Target: mitochondrial import inner membrane translocase subunit from Pezizomycotina.

Target sequence (residues cited without a prefix): MPQHSNIENARTLIEKINEKCFEKCVPKPGTSLSSGESTCLTTCMQKYMQAWNAVSQAYISRIKSDPRGN

Starting antibody Fv (heavy chain H: and light chain L:, each numbered sequentially): VH: QVQLQESGPGLVKPSETLSLTCTVSGGSMNFYLLSWIRQPPGKGLEWIGYILPGGITDYNPSLKSRVTISVDTAKNQFSLNLNSVTAADTAVYYCARRALGGVVVLDKDDEPDVWGQGTPVTVSS VL: DIVMTQSPLSLPVTPGEPASMSCRSSQSLVDSFGDTQLDWYLQKPGQSPQLLIYLASNRASGVSDRFSGSGSGTNFTLKISRVEAEDVGVYYCMQLNQVPFTFGPGTKVDIK

The two are predicted to dock like this:
């Protein structure tokens, strides 16, 4: 399995979150976002990021306690 | 409109811990790479480390044993701790926020890279 | 570590004329997405660094079209089509492809 740098992984995460939120909030894309679409996107992305931060912190904790993860 | 401002003591005694805080106003930290960089007097720039979305950190190996970068999301701040300082740690310290490639910032002014003004730190008895 | 070098280290310029400087990396700066992780910064006297060029060739927001970046792999060039007095300062290249991130030693641009 190819390994990306930490930055590349973070970029991939944020791009996926953006894609998911766009599908939810902007089903018919135009030339610009309405204020409702912008609010939906912002709220959606913040919720995903909060969940990902919690998962990432649990993962980081497991790596530090796992001898294999040195 | 996004602004970063370093704060902390300008004078630190040898062997003590240097603690700096970067306050982010007018923007978010959540989707950005957050870094600390320093510049010794009359010299070039040295990257100290970063913290990524999700909390993963990487540090310059030359400093890794002494450095911690952390985030306080409630205060919209991120911080640097550098333990056991010596005169070699005398520098101007900068915080910076950088967009990760390909990420679109929604309605806000697109500022892919913002630095603080820098805060001088002297390590002296 | 990726070692960054810059030439010339000192670049005296005449306003109105073009200027050019180079940056080289000890390893390729192309990442797994195909992007070239090379930034150019200007540090004007008494100021913090400001981003001019990202991903080797893209101008940052608000940066004059007098600035252009080019190159890929390990060899990079920053050009100023017409130098202005406000361009004085130290120009740094920085690689963001591999930890530790590293800066070049800078090219100091001064008016002749």

All structures and binding effects were obtained by computation, and none was measured.

## Step 1

For the H:L52V + H:G102S variant, predicted binding remained essentially unchanged. In CDR-H2, H:Leu52 had lain against Asn6, Ile7 and Ala10 on a target helix, whereas the shorter valine reached only Ala10. In CDR-H3, serine grazed Glu15 much as glycine had. A new contact between H:Leu100 and Ile14 may have offset the lost packing. The starting design remained the parent.

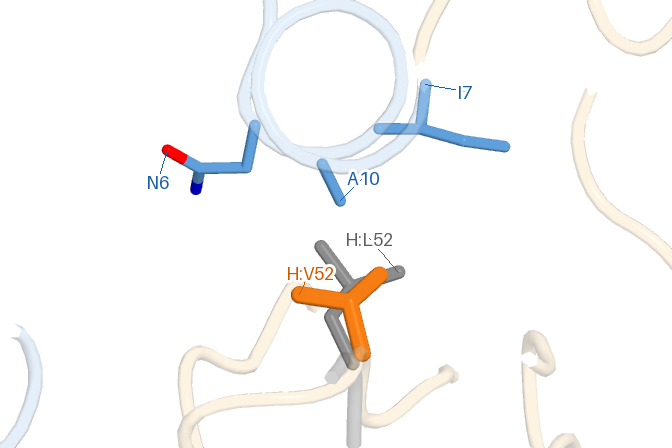
H:L52V beside target Asn6, Ile7 and Ala10, with the old side chain in gray, the new one in orange and target residues in blue. Dashes in these pictures mark polar contacts in a single prediction; the discussion ignores those that don't recur across predictions.

## Step 2

H:L100S + L:F33T was evaluated for target binding, and the prediction was strongly unfavorable. H:Leu100 had covered Ala10 and Arg11, while L:Phe33 of CDR-L1 rested on Glu8 and Arg11. The variant could not be placed reliably on the target. Small polar side chains probably left this stretch of helix uncovered, and the pair was discarded.

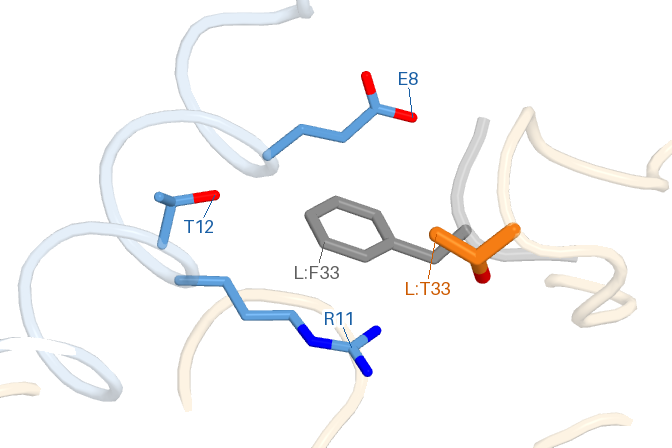
L:F33T overlaid on the parent's pose, with target Glu8, Arg11 and Thr12.

## Step 3

Against the target, H:L52R + H:I56L was predicted to perform far worse than the parent. Both CDR-H2 residues had contacted Asn6, with H:Leu52 also meeting Ile7 and Ala10. No dependable model of the complex emerged. A long, charged arginine plausibly suited this largely nonpolar patch poorly, although the altered branching at H:56 could have contributed. Neither substitution was kept.

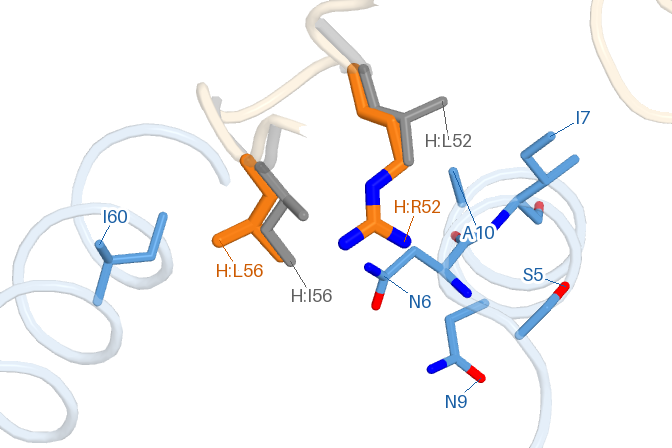
H:L52R + H:I56L superposed on the parent's pose, near target Asn6, Ile7, Ala10 and Ile60.

## Step 4

In terms of predicted binding, H:N30Y + H:L100F was neutral. H:Asn30 of CDR-H1 had only brushed Met49, whereas tyrosine lay against Gln46 and Gln50 and hydrogen-bonded to the latter. Phenylalanine at H:100 preserved the Ala10 and Arg11 contacts and extended to Ile7 and Ile14. The contacts did not explain why this broader coverage brought no gain, and the parent was retained.

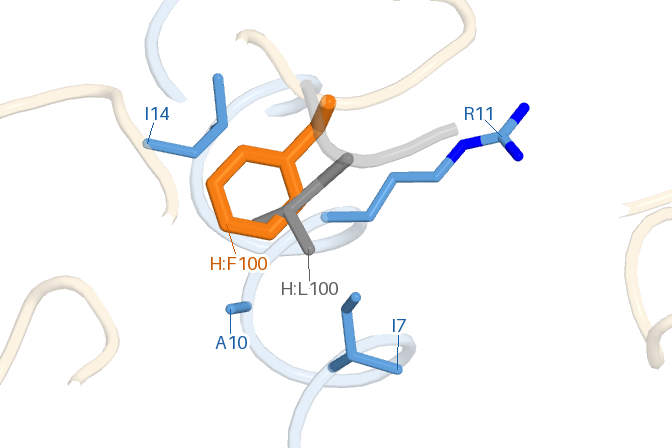
H:L100F among target Ile7, Ala10, Arg11 and Ile14.

## Step 5

With H:F31Y + H:Y50H, binding was expected to deteriorate. H:Phe31 of CDR-H1 had occupied a hydrophobic patch formed by Ile14, Met45 and Met49, and H:Tyr50 of CDR-H2 had rested on Ile7. The variant's placement was uncertain. Both substitutions brought more polar rings to nonpolar surfaces, so either could have been responsible, and both were dropped.

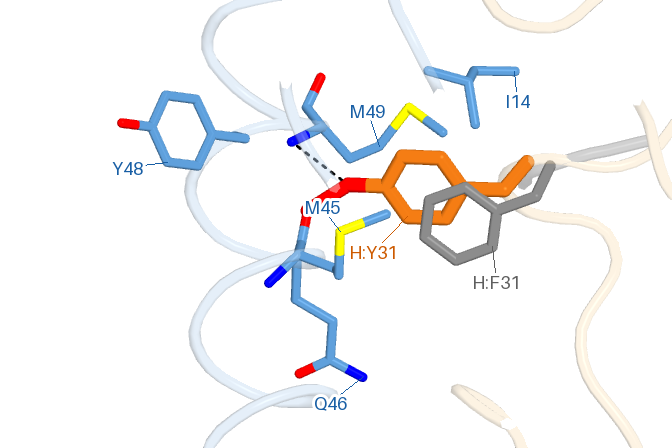
H:F31Y with target Ile14, Met45, Tyr48 and Met49.

## Step 6

When L:S32V + L:F101R was evaluated, the computed effect on binding was strongly unfavorable. L:Ser32 had hydrogen-bonded to His4 and Glu8, and L:Phe101 of CDR-L3 had contacted Ile7. The prediction did not settle on a binding mode. Valine removed a hydroxyl and added branching, while arginine put a long cation beside Ile7, but their effects could not be separated. The parent stood.

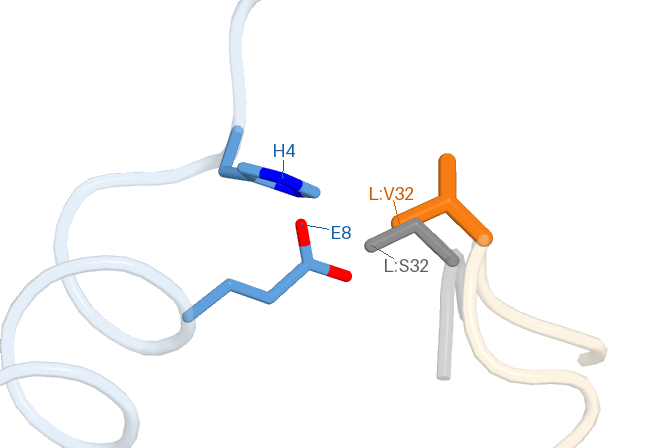
L:S32V overlaid on the parent's pose, next to target His4 and Glu8.

## Step 7

The H:L106F + L:S32G variant was predicted to perform on par with the parent and was not adopted. The CDR-H3 contact at H:106 moved from Thr42 to Met45. Glycine at L:32 lost the serine's side-chain hydrogen bonds but kept the backbone bond to Glu8, suggesting that the hydroxyl was dispensable here. Elsewhere, H:Asn30 settled against Met49, and H:Gly54 lost its backbone bond to Gln57.

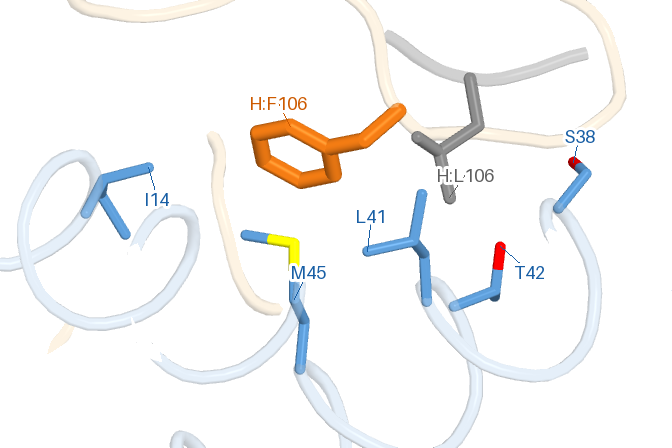
H:L106F near target Leu41, Thr42 and Met45.

## Step 8

As far as modelled binding went, H:D107N + L:F101E was neutral. H:Asp107 of CDR-H3 had no persistent target contact, and asparagine merely skimmed Gln46. Glutamate at L:101 retained little of the phenylalanine's contact with Ile7, implying that the ring was not essential. H:Asp58 gained packing against Asn6, while the bond from H:Gly54 to Gln57 again disappeared. The parent was unchanged.

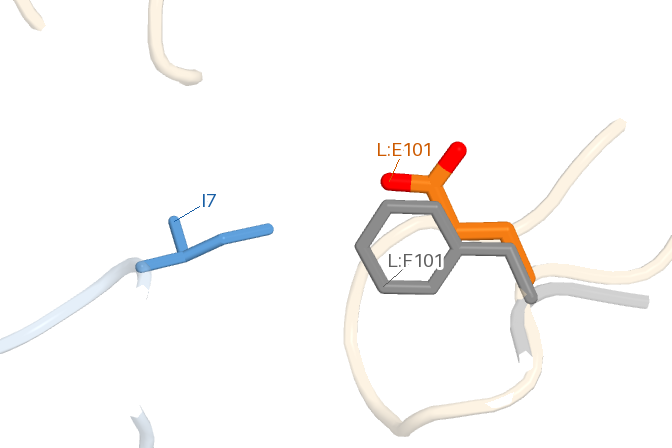
L:F101E beside target Ile7.

## Step 9

For the H:F31W + H:V104R variant, binding was predicted to improve. Tryptophan kept the contacts of H:Phe31 with Ile14, Met45 and Met49 and also reached Ile17 and Trp52, so the larger ring probably filled this hydrophobic patch more completely. In CDR-H3, H:Val104 had made no lasting contact, whereas arginine lay against Phe22, an aromatic surface suited to its long chain and flat guanidinium group.

H:Pro53 shifted from Met49 to Trp52, H:Leu52 left Ala10, and H:Gly54 lost its bond to Gln57. Neither substitution could be credited alone, and both entered the new parent.

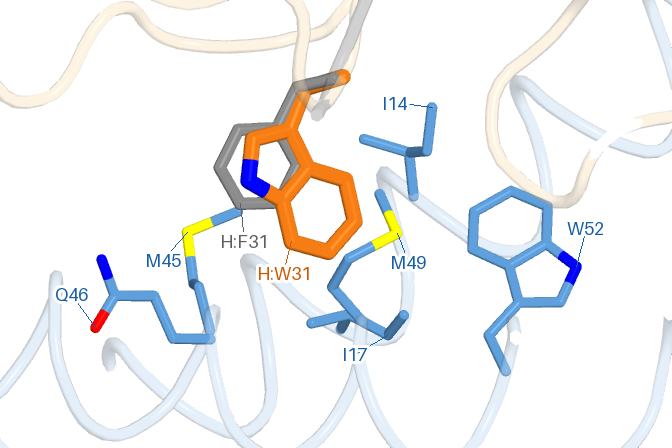
H:F31W among target Ile14, Ile17, Met45, Met49 and Trp52.

## Step 10

H:L106I + L:L96D was assessed next, and the predicted effect on binding was favorable. H:Leu106 had by then contacted Leu41 and Met45, of which isoleucine kept only Met45. In CDR-L3, L:Leu96 had not engaged the target steadily, but aspartate formed a salt bridge and a backbone hydrogen bond with Arg11. This charge pairing was a plausible source of the gain, although it was not tested alone.

H:Trp31 also reached Tyr48, H:Tyr50 hydrogen-bonded to the Ile7 backbone, and H:Leu52 traded Ile7 for Ala10, while L:Phe33 withdrew from Glu8 and Arg11. The variant became the parent.

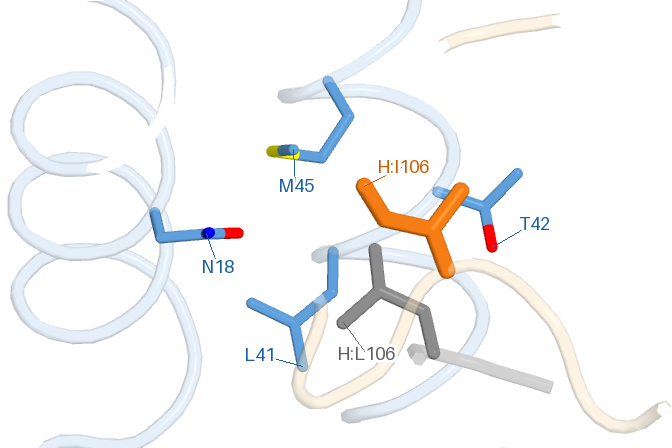
H:L106I with target Asn18, Leu41, Thr42 and Met45.

## Step 11

Against the target, H:Y50A + H:L100I was predicted to perform worse than the parent. Alanine lost the tyrosine's hydrogen bond to the Ile7 backbone and nearly all its packing there. Isoleucine at H:100 added Arg11 to the existing Ile14 contact. Other CDR-H2 residues gained contacts with Asn6 and Ile7, but H:Trp31 lost Ile17 and Trp52, and H:Pro53 also left Trp52. The hydrophobic losses probably outweighed the gains, and the pair was set aside.

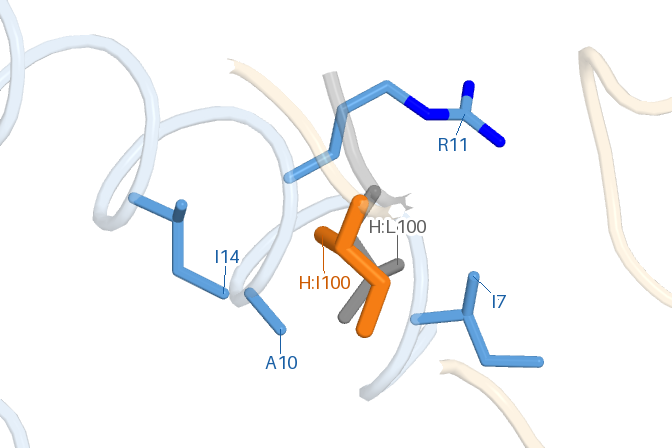
H:L100I beside target Ile7, Ala10, Arg11 and Ile14.

## Step 12

For predicted binding, H:L100W + H:V105A was strongly detrimental. Within CDR-H3, H:Leu100 had contacted Ile14, and H:Val105 had nestled against Phe22, Leu33 and Leu41. No reliable complex was obtained. Tryptophan may have been too bulky where phenylalanine had earlier been accommodated, or alanine too small for the hydrophobic cluster around Phe22. Neither was carried forward.

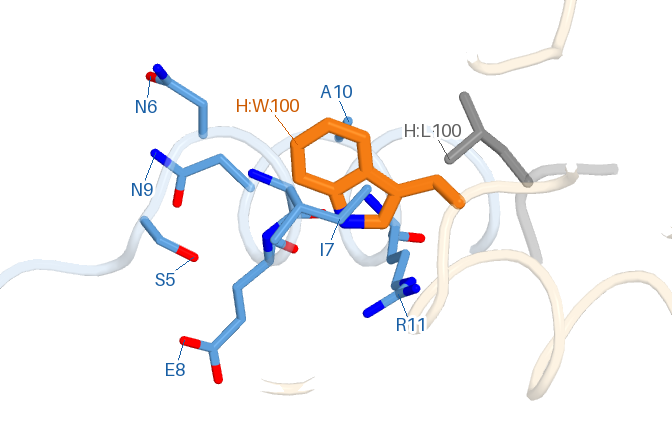
H:L100W superposed on the parent's pose, with target Ile7, Ala10 and Arg11.

## Step 13

With H:I56S + H:V103T, binding was expected to deteriorate sharply. H:Ile56 had bridged Asn6, Ser56, Tyr59 and Ile60, whereas serine touched only Asn6. Threonine in CDR-H3 lost the marginal contact of H:Val103 with Asn18. H:Trp31 also separated from Ile14, Ile17 and Tyr48. New contacts from H:Leu52 to Ile7 and L:Gln37 to Arg11 apparently could not replace so much nonpolar packing, and the parent was kept.

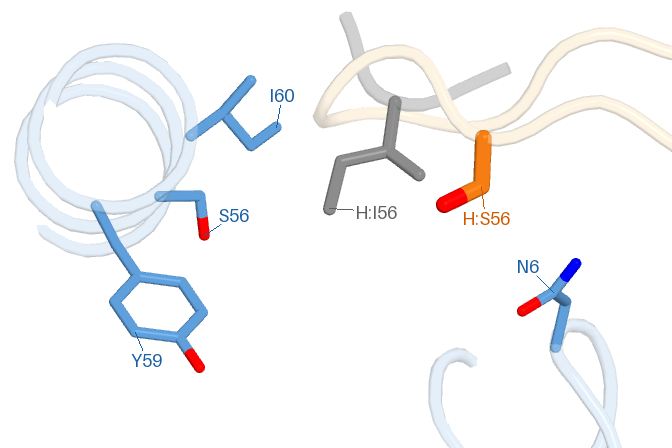
H:I56S with target Asn6, Ser56, Tyr59 and Ile60.

## Step 14

H:Y50R + H:G102K was evaluated for target binding, and the prediction was strongly unfavorable. H:Tyr50 had both covered Ile7 and bonded to its backbone, while H:Gly102 had made backbone hydrogen bonds to Glu15 and Asn18. The variant lacked a well-defined position on the target. Arginine may have been ill suited to Ile7 and the nearby positive charge of Arg11, but this pair alone could not exclude a role for lysine. The variant was discarded.

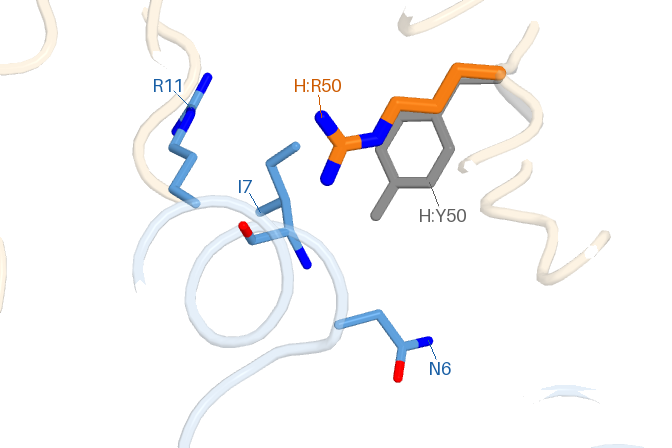
H:Y50R overlaid on the parent's pose, near target Asn6, Ile7 and Arg11.

## Step 15

The H:W31F + H:K108L variant was predicted to perform far worse than the parent and was not kept. Phenylalanine retained the tryptophan's contacts except Tyr48, and neither residue at H:108 in CDR-H3 engaged the target steadily. H:Pro53 lost its backbone bond to Trp52 and H:Ile56 left Tyr59 and Ile60, while H:Leu100, L:Asp31 and L:Phe33 gained contacts with Arg11. The smaller ring may have let the binder shift, although an indirect effect of H:K108L remained possible.

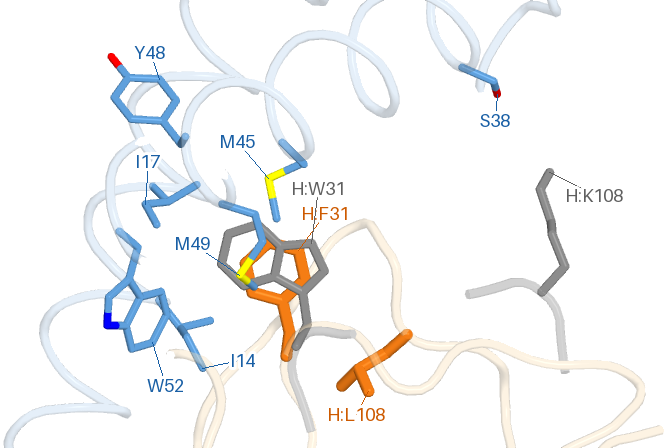
H:W31F + H:K108L with target Ile14, Ser38, Met45, Tyr48, Met49 and Trp52.

## Step 16

In terms of computed binding, H:L33G + H:D58Y was strongly detrimental. H:Leu33 of CDR-H1 had rested on Ile7, and H:Asp58 of CDR-H2 had contacted and hydrogen-bonded to Asn6. The modelled complex was unreliable. Glycine probably left a gap beside Ile7, and tyrosine may have crowded Asn6. Both substitutions were dropped.

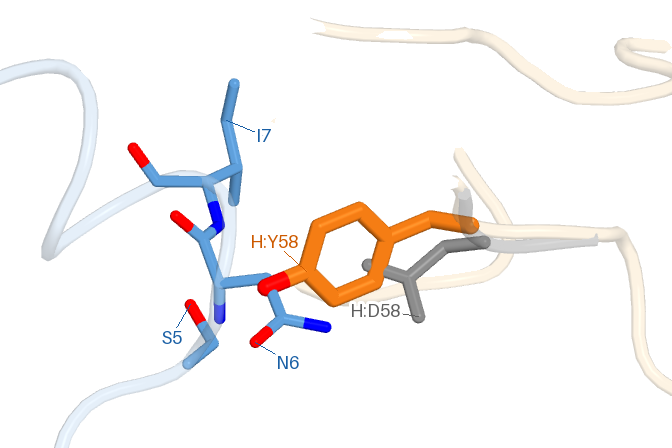
H:D58Y superposed on the parent's pose, beside target Ser5, Asn6 and Ile7.

## Step 17

For the H:G55I + L:F101W variant, predicted binding deteriorated greatly. H:Gly55 of CDR-H2 had lain just within reach of Gln57 and Ile60, and L:Phe101 had contacted Ile7. No convincing arrangement of the complex was found. Both substitutions added bulk near the target, and isoleucine may also have disfavored a loop conformation accessible to glycine. The parent was retained.

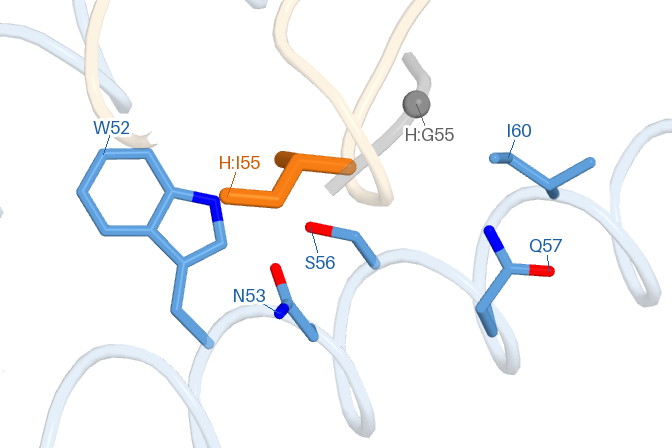
H:G55I overlaid on the parent's pose, with target Asn53, Ser56, Gln57 and Ile60.

## Step 18

When H:G102K + L:F33R was evaluated, the computed effect on binding was favorable. Lysine at H:102 lost the glycine's backbone bond to Asn18 but kept the one to Glu15, against which it also lay. L:Phe33 had only grazed Glu8, whereas arginine contacted Thr12 and formed a salt bridge with Glu15, despite sitting near the like-charged Arg11. Positive charge around Glu15 thus plausibly drove the gain.

H:Trp31 exchanged Ile17, Tyr48 and Trp52 for Gln46, while H:Leu100 reached Trp52 and H:Val103 met Glu15. Both substitutions were kept. The tolerance of H:G102K here pointed to H:Y50R as the likelier liability in step 14.

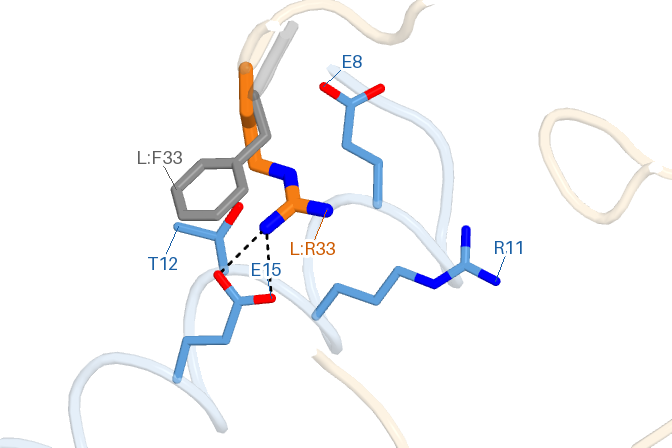
L:F33R with target Glu8, Arg11, Thr12 and Glu15.

## Final design and target preferences

The step 18 variant was the best overall, combining H:F31W + H:G102K + H:V104R + H:L106I + L:F33R + L:L96D. It was predicted to bind far better than the starting design, with a confidently modelled interface.

Final sequence: VH: QVQLQESGPGLVKPSETLSLTCTVSGGSMNWYLLSWIRQPPGKGLEWIGYILPGGITDYNPSLKSRVTISVDTAKNQFSLNLNSVTAADTAVYYCARRALGKVRVIDKDDEPDVWGQGTPVTVSS VL: DIVMTQSPLSLPVTPGEPASMSCRSSQSLVDSRGDTQLDWYLQKPGQSPQLLIYLASNRASGVSDRFSGSGSGTNFTLKISRVEAEDVGVYYCMQDNQVPFTFGPGTKVDIK

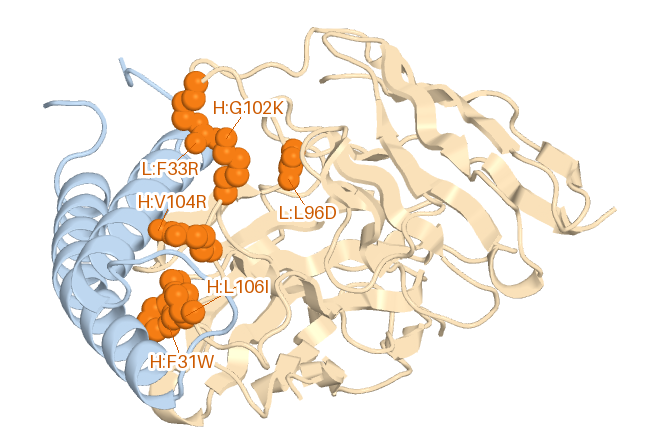
The whole final complex, with the target in pale blue, the binder in pale orange and side chains that differ from the start as orange spheres.

The predictions favored broad hydrophobic coverage of the target's helices. This meant tryptophan at H:31 against Ile14, Met45 and Met49, tyrosine at H:50 and leucine at H:33 against Ile7, and aliphatic side chains at H:52, H:56 and H:100 across Asn6, Ala10, Ile14, Tyr59 and Ile60. H:Arg104 and H:Ile106 covered Phe22, and H:Asp58 hydrogen-bonded to Asn6. Complementary charges were also favored, with an acid at L:96 for Arg11 and basic residues at L:33 and H:102 near Glu15.

Because substitutions came in pairs, the liabilities were inferred. The predictions argued against replacing H:Tyr50, shrinking H:Trp31, H:Leu33, H:Ile56 or H:Val105, placing arginine beside Ile7, and adding bulk at H:55 or H:58. At H:100, leucine or phenylalanine appeared safer than serine or tryptophan. Additional contacts alone did not ensure better predicted binding, and the favored variants joined hydrophobic packing with well-placed charge.